A lone tryptophan marked the site on the target, a DUF1440 domain-containing protein from Actinomycetes (possibly one domain of it). It sat among acidic residues, against the CDR3 loop of a nanobody binder.

Target: MGVRRARRRVAGAMLSSILRGMAAGAAGTTALNAVTYLDMVWRGRPASSTPEKTVETLSEKTGLPVPGDEQQRGNRVSGLGPLMGLLTGVCVGAGYGALRGLGWRPSVPVAGLVTGVAAMAGSSAPMTLLGITDPREWSAADWASDIVPHLAYGLVTAGTYAATTS

Starting binder: QVQLQESGGGLVQAGGSLRLSCAASGRTLSIYAMAWFRQTPGKEREFVAAIEWLHGSTLYADSVKGRLTISRGNAKNTVSLQMNVLKPDDTAVYYCAAKREGPAPTYAYWGQGTQVTVSS

Predicted complex (target, then binder):
Amino acid sequence: MGVRRARRRVAGAMLSSILRGMAAGAAGTTALNAVTYLDMVWRGRPASSTPEKTVETLSEKTGLPVPGDEQQRGNRVSGLGPLMGLLTGVCVGAGYGALRGLGWRPSVPVAGLVTGVAAMAGSSAPMTLLGITDPREWSAADWASDIVPHLAYGLVTAGTYAATTS
Amino acid sequence: QVQLQESGGGLVQAGGSLRLSCAASGRTLSIYAMAWFRQTPGKEREFVAAIEWLHGSTLYADSVKGRLTISRGNAKNTVSLQMNVLKPDDTAVYYCAAKREGPAPTYAYWGQGTQVTVSS
């Protein structure tokens, strides 16, 4: 009786921490996208096509084709790319929530840095391993265009999570 | 690392046509877009046309619209520039360029250029 009630309370607390993390990660993703779109507007630069190329490269390597005729496939790839970005941001947030549920209680700046680096690695590592981009060839502008949005992601994710705990 | 090799340049009479080709080799997955630029002596390099690799979207300088066409070549990782109704003003060295994929795509790879001369 007491052991079963304690297990249910612990599971509920962990689920709550993960859900808060997911919500915080969604807020962080919004901040990341906002910084990226502001940079595109300010500098007149194009959007990166690495998310769409990642979808196409994974489709080729796994043998799981994106369905449809040529136009439908192009449109579906264009949607799947951004969806992978949304998923990454929510998943990093969920991971942070899980670490909070396990008792890790960093300051907001430390949590922001950790989640920002995790999100940056989560997006850049698969693209690098697939050969779509190579950070060793990145200019200062490339690095700034990756670091600044992910720093915004991390700080908003950490700050949002902190605001949800009471 | 992407290497670019232009071909197809030469001498042609005004009103004539030429087709330029550019072959890319190396890490071609890192190509965001391929483009043609041209340069006459004493002037800055001028954008001519570009094609985005993933979606095939094209962009042209106003000075060449309706006369020049950029497209994917028949061979893998190639682009071509079909130049019609050529004018003496089109005389220049034509450079192939590739915009590198990354967080902030930029023209990072350049060919050595091919001379196009249009005689009157």

All structures and binding outcomes here were computed rather than measured. Numbering runs sequentially along each chain, without an antibody scheme.

## Trial 1: position 106

Once Thr106→Glu was introduced in CDR3, predicted binding stayed about the same. Threonine had made no lasting contact. Glutamate hydrogen-bonded to target Ser139 but approached the like-charged Asp142, effects that may have cancelled. The starting design remained the baseline.

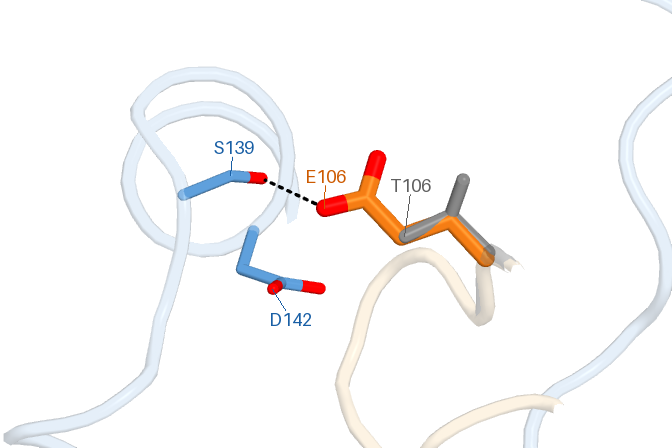
Thr106→Glu with target Ser139 and Asp142, the old side chain gray, the new one orange and target residues blue. Throughout, dashed lines are the polar contacts of just the one model drawn; only those that persist from model to model count as bonds in the text.

## Trial 2: positions 29, 32 and 104

Checked in silico, Leu29→Gln, Tyr32→His and Ala104→Ser looked like an upgrade and became the baseline. In CDR3, serine kept alanine's backbone hydrogen bond to target Asp142, added a bond to Arg43 and rested against Ala141. In CDR1, Gln29 and His32 kept their bonds to target Lys53 and Ala47, respectively, with less packing. No substitution could be credited individually.

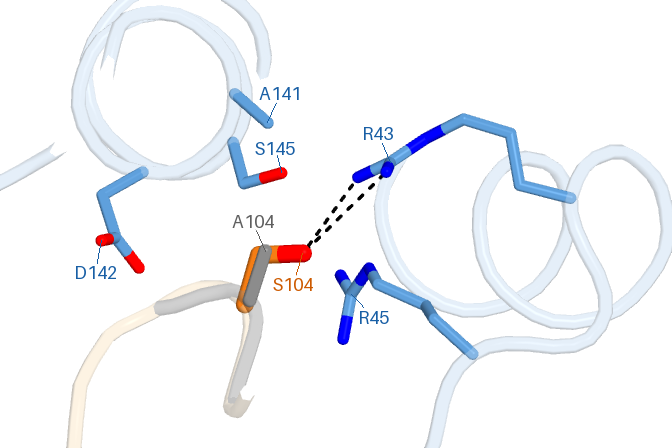
Ala104→Ser with target Arg43, Ala141 and Asp142.

## Trial 3: position 105

The Pro105→Leu variant was predicted to bind far less strongly than the baseline. This CDR3 proline had lain along target Pro46, Ala47 and Ser48, whereas leucine touched only Pro46. The rigid ring probably shaped CDR3 to fit that loop.

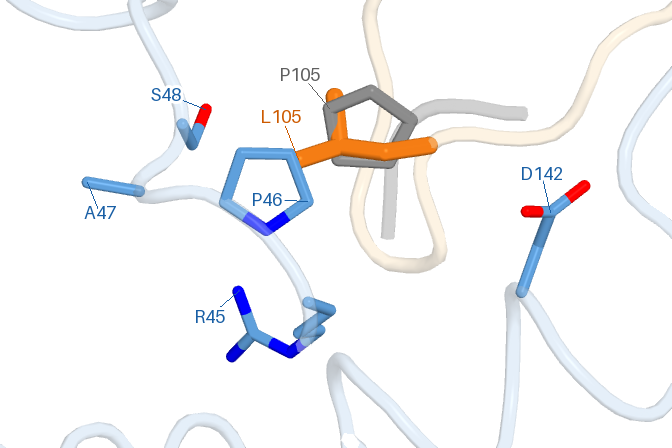
Pro105→Leu with target Pro46, Ala47 and Ser48.

## Trial 4: positions 104, 105 and 109

The likely effect of Ser104→Lys, Pro105→Ile and Tyr109→Arg was much weaker predicted binding. The original CDR3 residues had engaged target Arg43, the Pro46 loop and Glu137, respectively. The variant could not be placed reliably, so its contacts were unknown.

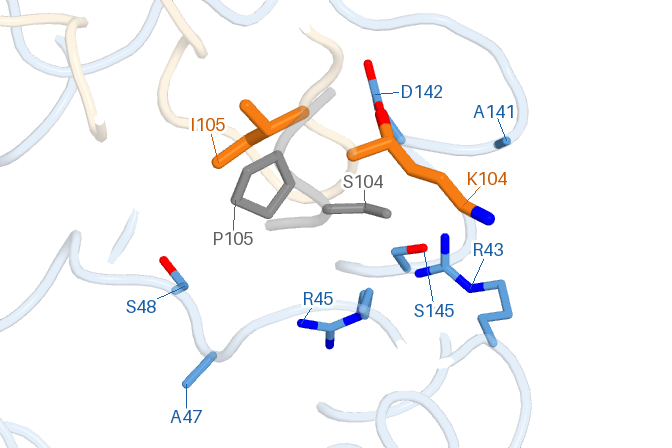
Ser104→Lys and Pro105→Ile with target Arg43, Ser48 and Asp142.

## Trial 5: position 30

For Ser30→Arg in CDR1, the computed call was no real difference, and the baseline stood. Serine had only grazed the target. Arginine formed salt bridges with target Asp134 and Glu137, but binder Arg27 lost its bridge to Asp134, suggesting that one arginine merely replaced another.

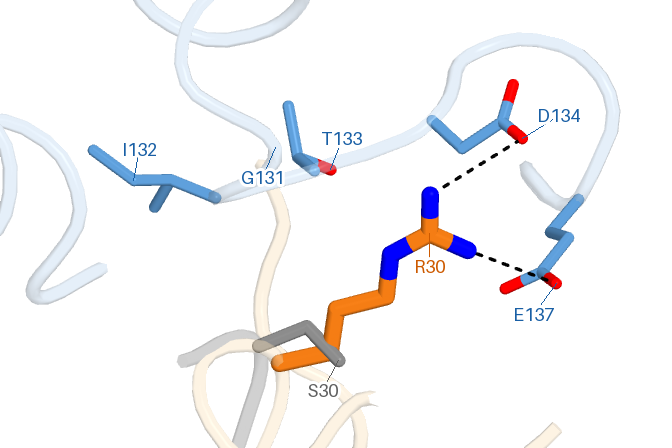
Ser30→Arg with target Asp134 and Glu137.

## Trial 6: positions 100, 101 and 104

Once Arg100→Tyr, Glu101→Phe and Ser104→Arg were introduced, the modelled interaction weakened sharply. In CDR3, Arg100 had paired with target Asp142, and Glu101 had hydrogen-bonded to target Ser48 and Ser49. Aromatic rings probably suited these polar partners poorly, but no dependable structure emerged to show it.

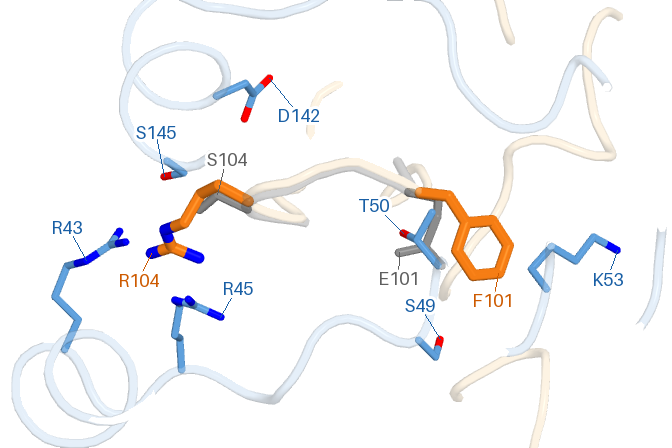
Glu101→Phe and Ser104→Arg with target Arg43, Ser49 and Lys53.

## Trial 7: position 99

In silico, Lys99→Glu looked like an improvement and joined the baseline. Both side chains at this CDR3 position only brushed target Pro46, so the contacts did not explain why reversing the charge helped.

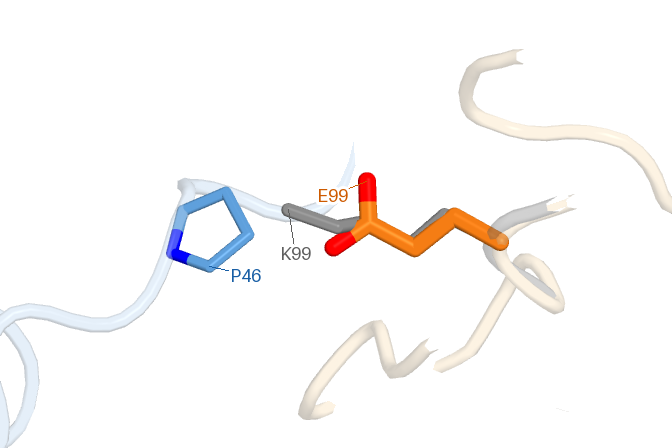
Lys99→Glu with target Pro46.

## Trial 8: positions 104 and 109

The variant with Ser104→Glu and Tyr109→Arg was predicted to bind less strongly than the baseline. Hydrogen bonds to target Arg43 and Glu137 became salt bridges. However, binder His32 lost its hold on target Pro46 and Ala47, and binder Gln1 its bond to Glu137. Those losses may have outweighed the new charge pairs.

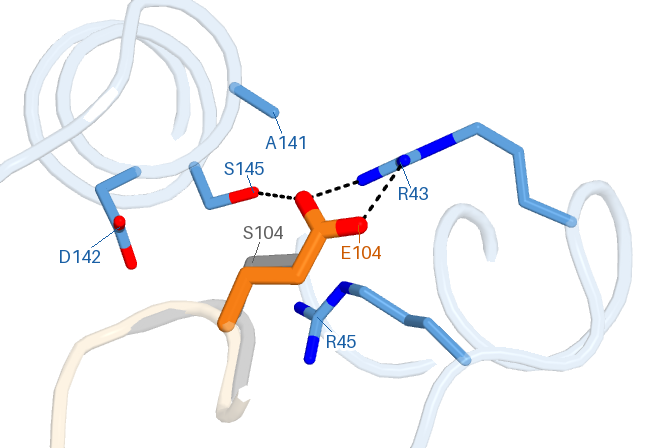
Ser104→Glu with target Arg43, Arg45 and Ser145.

## Trial 9: position 99

The predicted effect of Glu99→Asp was far weaker binding. Aspartate, one carbon shorter, skimmed target Pro46 just as glutamate had. The contacts left the drop unexplained, although negative charge alone was apparently not enough here.

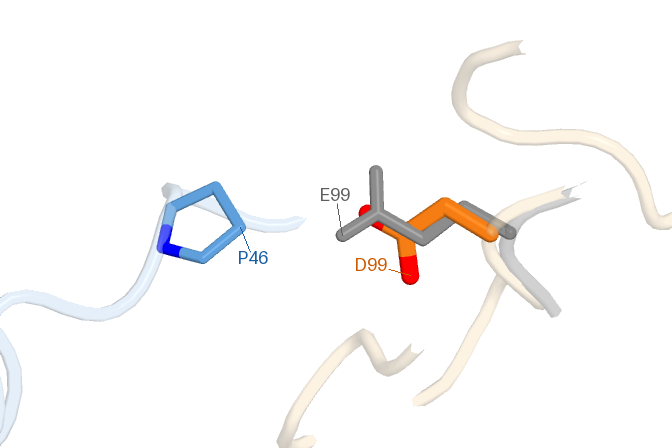
Glu99→Asp with target Pro46.

## Trial 10: positions 31, 103 and 105

For Ile31→Glu, Pro103→Tyr and Pro105→Asp, the computed call was far worse. Binder Pro103 had nestled against the target's tryptophan, Trp138, along with Asp142, Ser145 and Asp146. Removing both prolines may have deformed CDR3, but the variant's placement was too uncertain to tell.

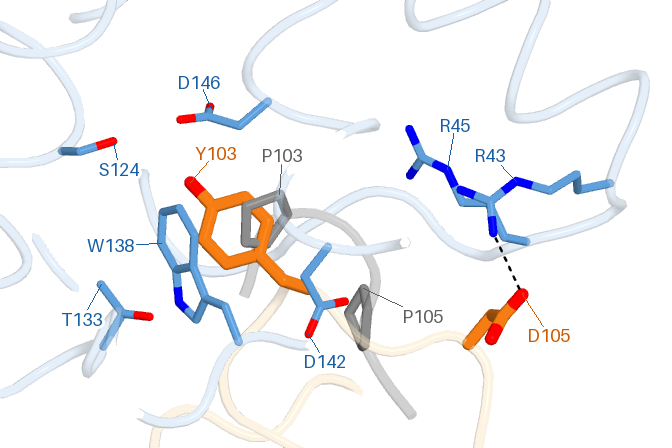
Pro103→Tyr and Pro105→Asp with target Arg45, Trp138 and Asp142.

## Trial 11: positions 57 and 106

Once Ser57→Arg and Thr106→Glu were introduced, the predicted interaction strengthened, and both entered the baseline. Position 57 in CDR2 made no persistent contact before or after, and Glu106 lay near the like-charged target Asp142, so contacts did not explain the gain. The earlier neutral result for Thr106→Glu hinted at a role for Arg57, but came from a different baseline.

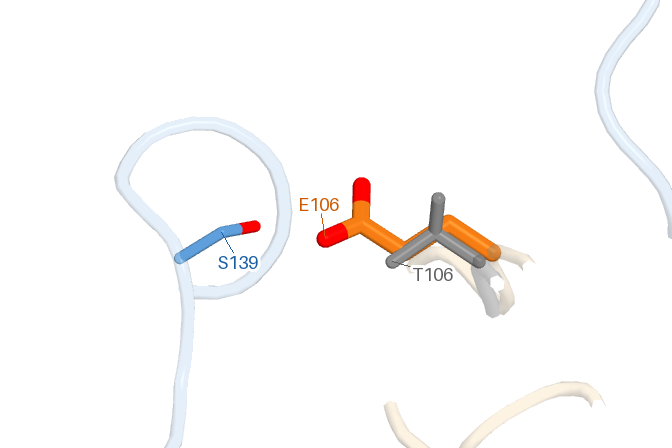
Thr106→Glu with target Ser139.

## Trial 12: positions 31 and 105

Checked in silico, Ile31→Met with Pro105→Leu looked like a major downgrade. In CDR1, methionine preserved the backbone bond to target Lys53. Leucine lost contact with target Ser48, while binder Gly102 and Pro103 lost their backbone bonds to target Ser48 and Arg45. Given its effect alone, leucine was the likelier cause.

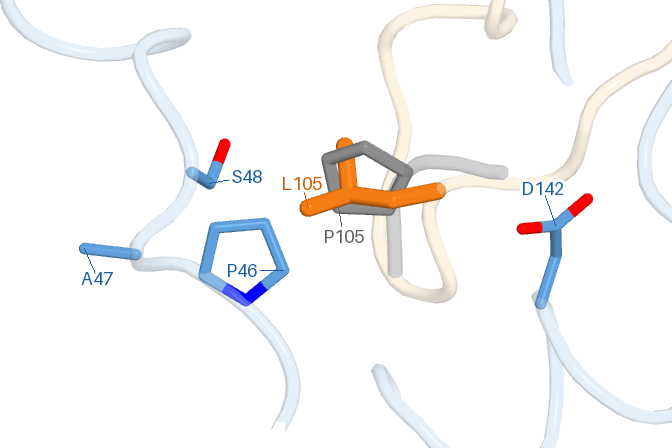
Pro105→Leu with target Pro46 and Ser48.

## Trial 13: positions 29, 30 and 105

The variant with Gln29→Trp, Ser30→Lys and Pro105→Met was expected to bind much less strongly than the baseline. Binder Gln29 had touched target Gly131, and Ser30 had bonded to the target backbone at Gly131 and Ile132. No trustworthy arrangement was found, though the result fitted a preference for proline at 105.

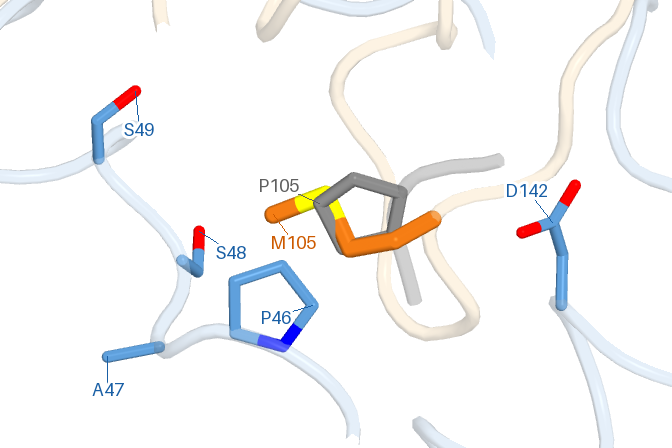
Pro105→Met with target Pro46, Ala47 and Ser48.

## Trial 14: positions 30 and 31

The expected effect of Ser30→Asn and Ile31→Val was little change in binding, and neither was kept. Asparagine traded serine's bonds to the target backbone for a bond to Glu137. Valine still bonded to target Lys53 through its main chain, which probably made the side chain less important.

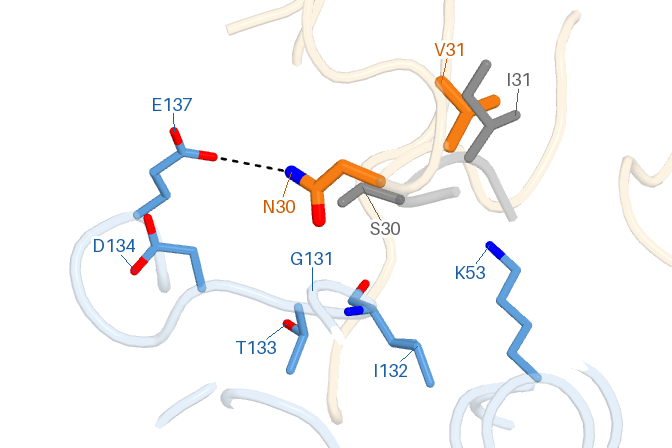
Ser30→Asn and Ile31→Val with target Lys53, Gly131 and Glu137.

## Trial 15: positions 29, 99 and 104

For Gln29→Leu, Glu99→Ile and Ser104→Arg, the predicted call was much worse. Leucine regained packing against target Ile132, and isoleucine made no stable contact. Arginine put a positive charge beside target Arg43, where serine had hydrogen-bonded. Repulsion was a plausible cause, but so was losing Glu99.

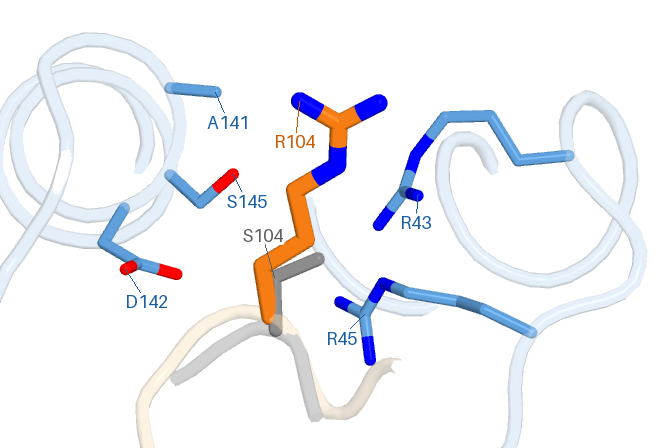
Ser104→Arg with target Arg43 and Ala141.

## Trial 16: positions 101 and 102

Once Glu101→Asp and Gly102→Lys were introduced, modelled binding weakened greatly. The shorter aspartate bonded to target Ser48, Ser49 and Thr50 but lost the salt bridge to Lys53. Lysine pressed against target Trp138 and Asp142, and binder Ser104 lost its backbone bond to Asp142. Lost reach, crowding or both may have been responsible.

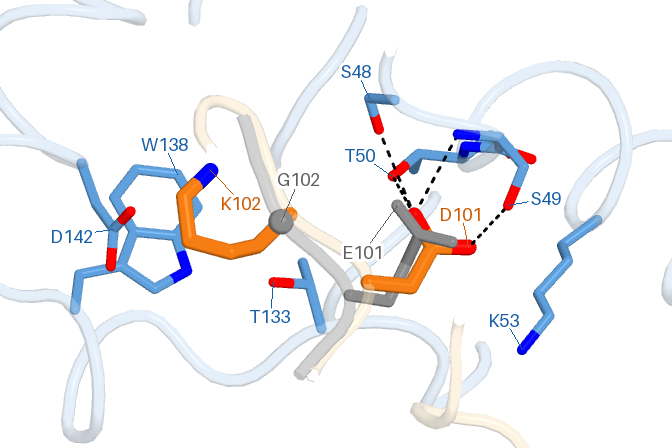
Glu101→Asp and Gly102→Lys with target Lys53, Trp138 and Asp142.

## Trial 17: position 104

In silico, Ser104→Glu alone looked like a steep downgrade. Glutamate replaced serine's hydrogen bond to target Arg43 with a salt bridge but approached the target's acidic Asp39, and binder Glu101 lost its bridge to target Lys53. These mixed charges probably suited a small neutral residue better.

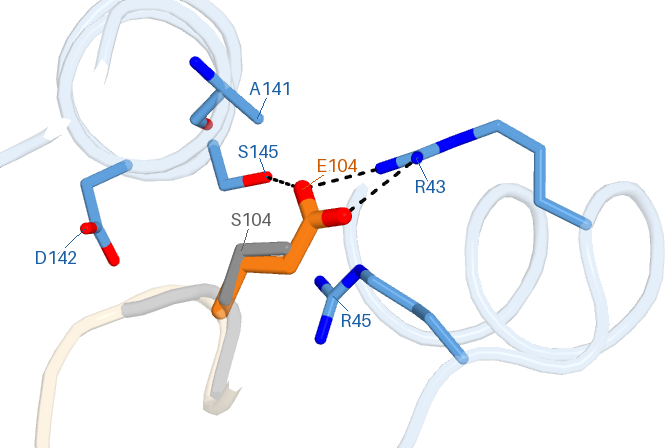
Ser104→Glu with target Arg43, Asp142 and Ser145.

## The resulting design

The best design came from trial 11 and carried Leu29→Gln, Tyr32→His, Ser57→Arg, Lys99→Glu, Ala104→Ser and Thr106→Glu. It was predicted to bind far better than the start, with moderate confidence in the modelled interface.

Final binder: QVQLQESGGGLVQAGGSLRLSCAASGRTQSIHAMAWFRQTPGKEREFVAAIEWLHGRTLYADSVKGRLTISRGNAKNTVSLQMNVLKPDDTAVYYCAAEREGPSPEYAYWGQGTQVTVSS

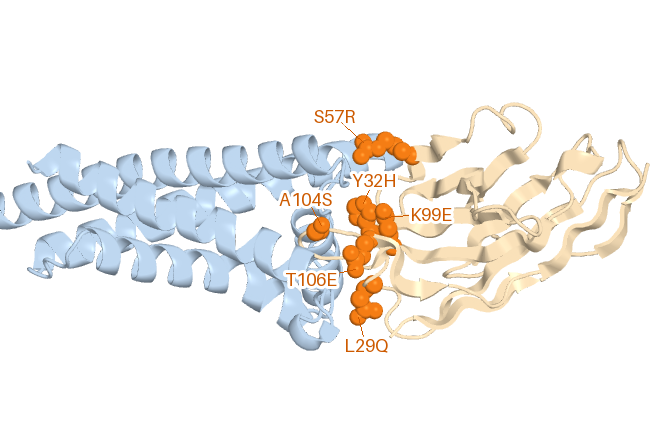
The final complex, with the target pale blue, the binder pale orange and side chains that differ from the start as orange spheres.

## What the predictions favored

The binder's CDR3 carried the interface. The predictions favored keeping Arg100 beside target Asp142, a Glu101 long enough to reach target Lys53, and a compact Gly102 and Pro103 near target Trp138, although these were only changed in combinations. Single substitutions gave firmer support for rigid proline at 105, serine over glutamate at 104, and glutamate over lysine or aspartate at 99.

CDR1 held the target around Lys53 and Gly131, largely through backbone bonds, and tolerated arginine or asparagine at 30 and valine at 31. The predictions argued against replacing Pro105, shortening Glu99 or putting a long charged side chain at 104, even one that gained a salt bridge.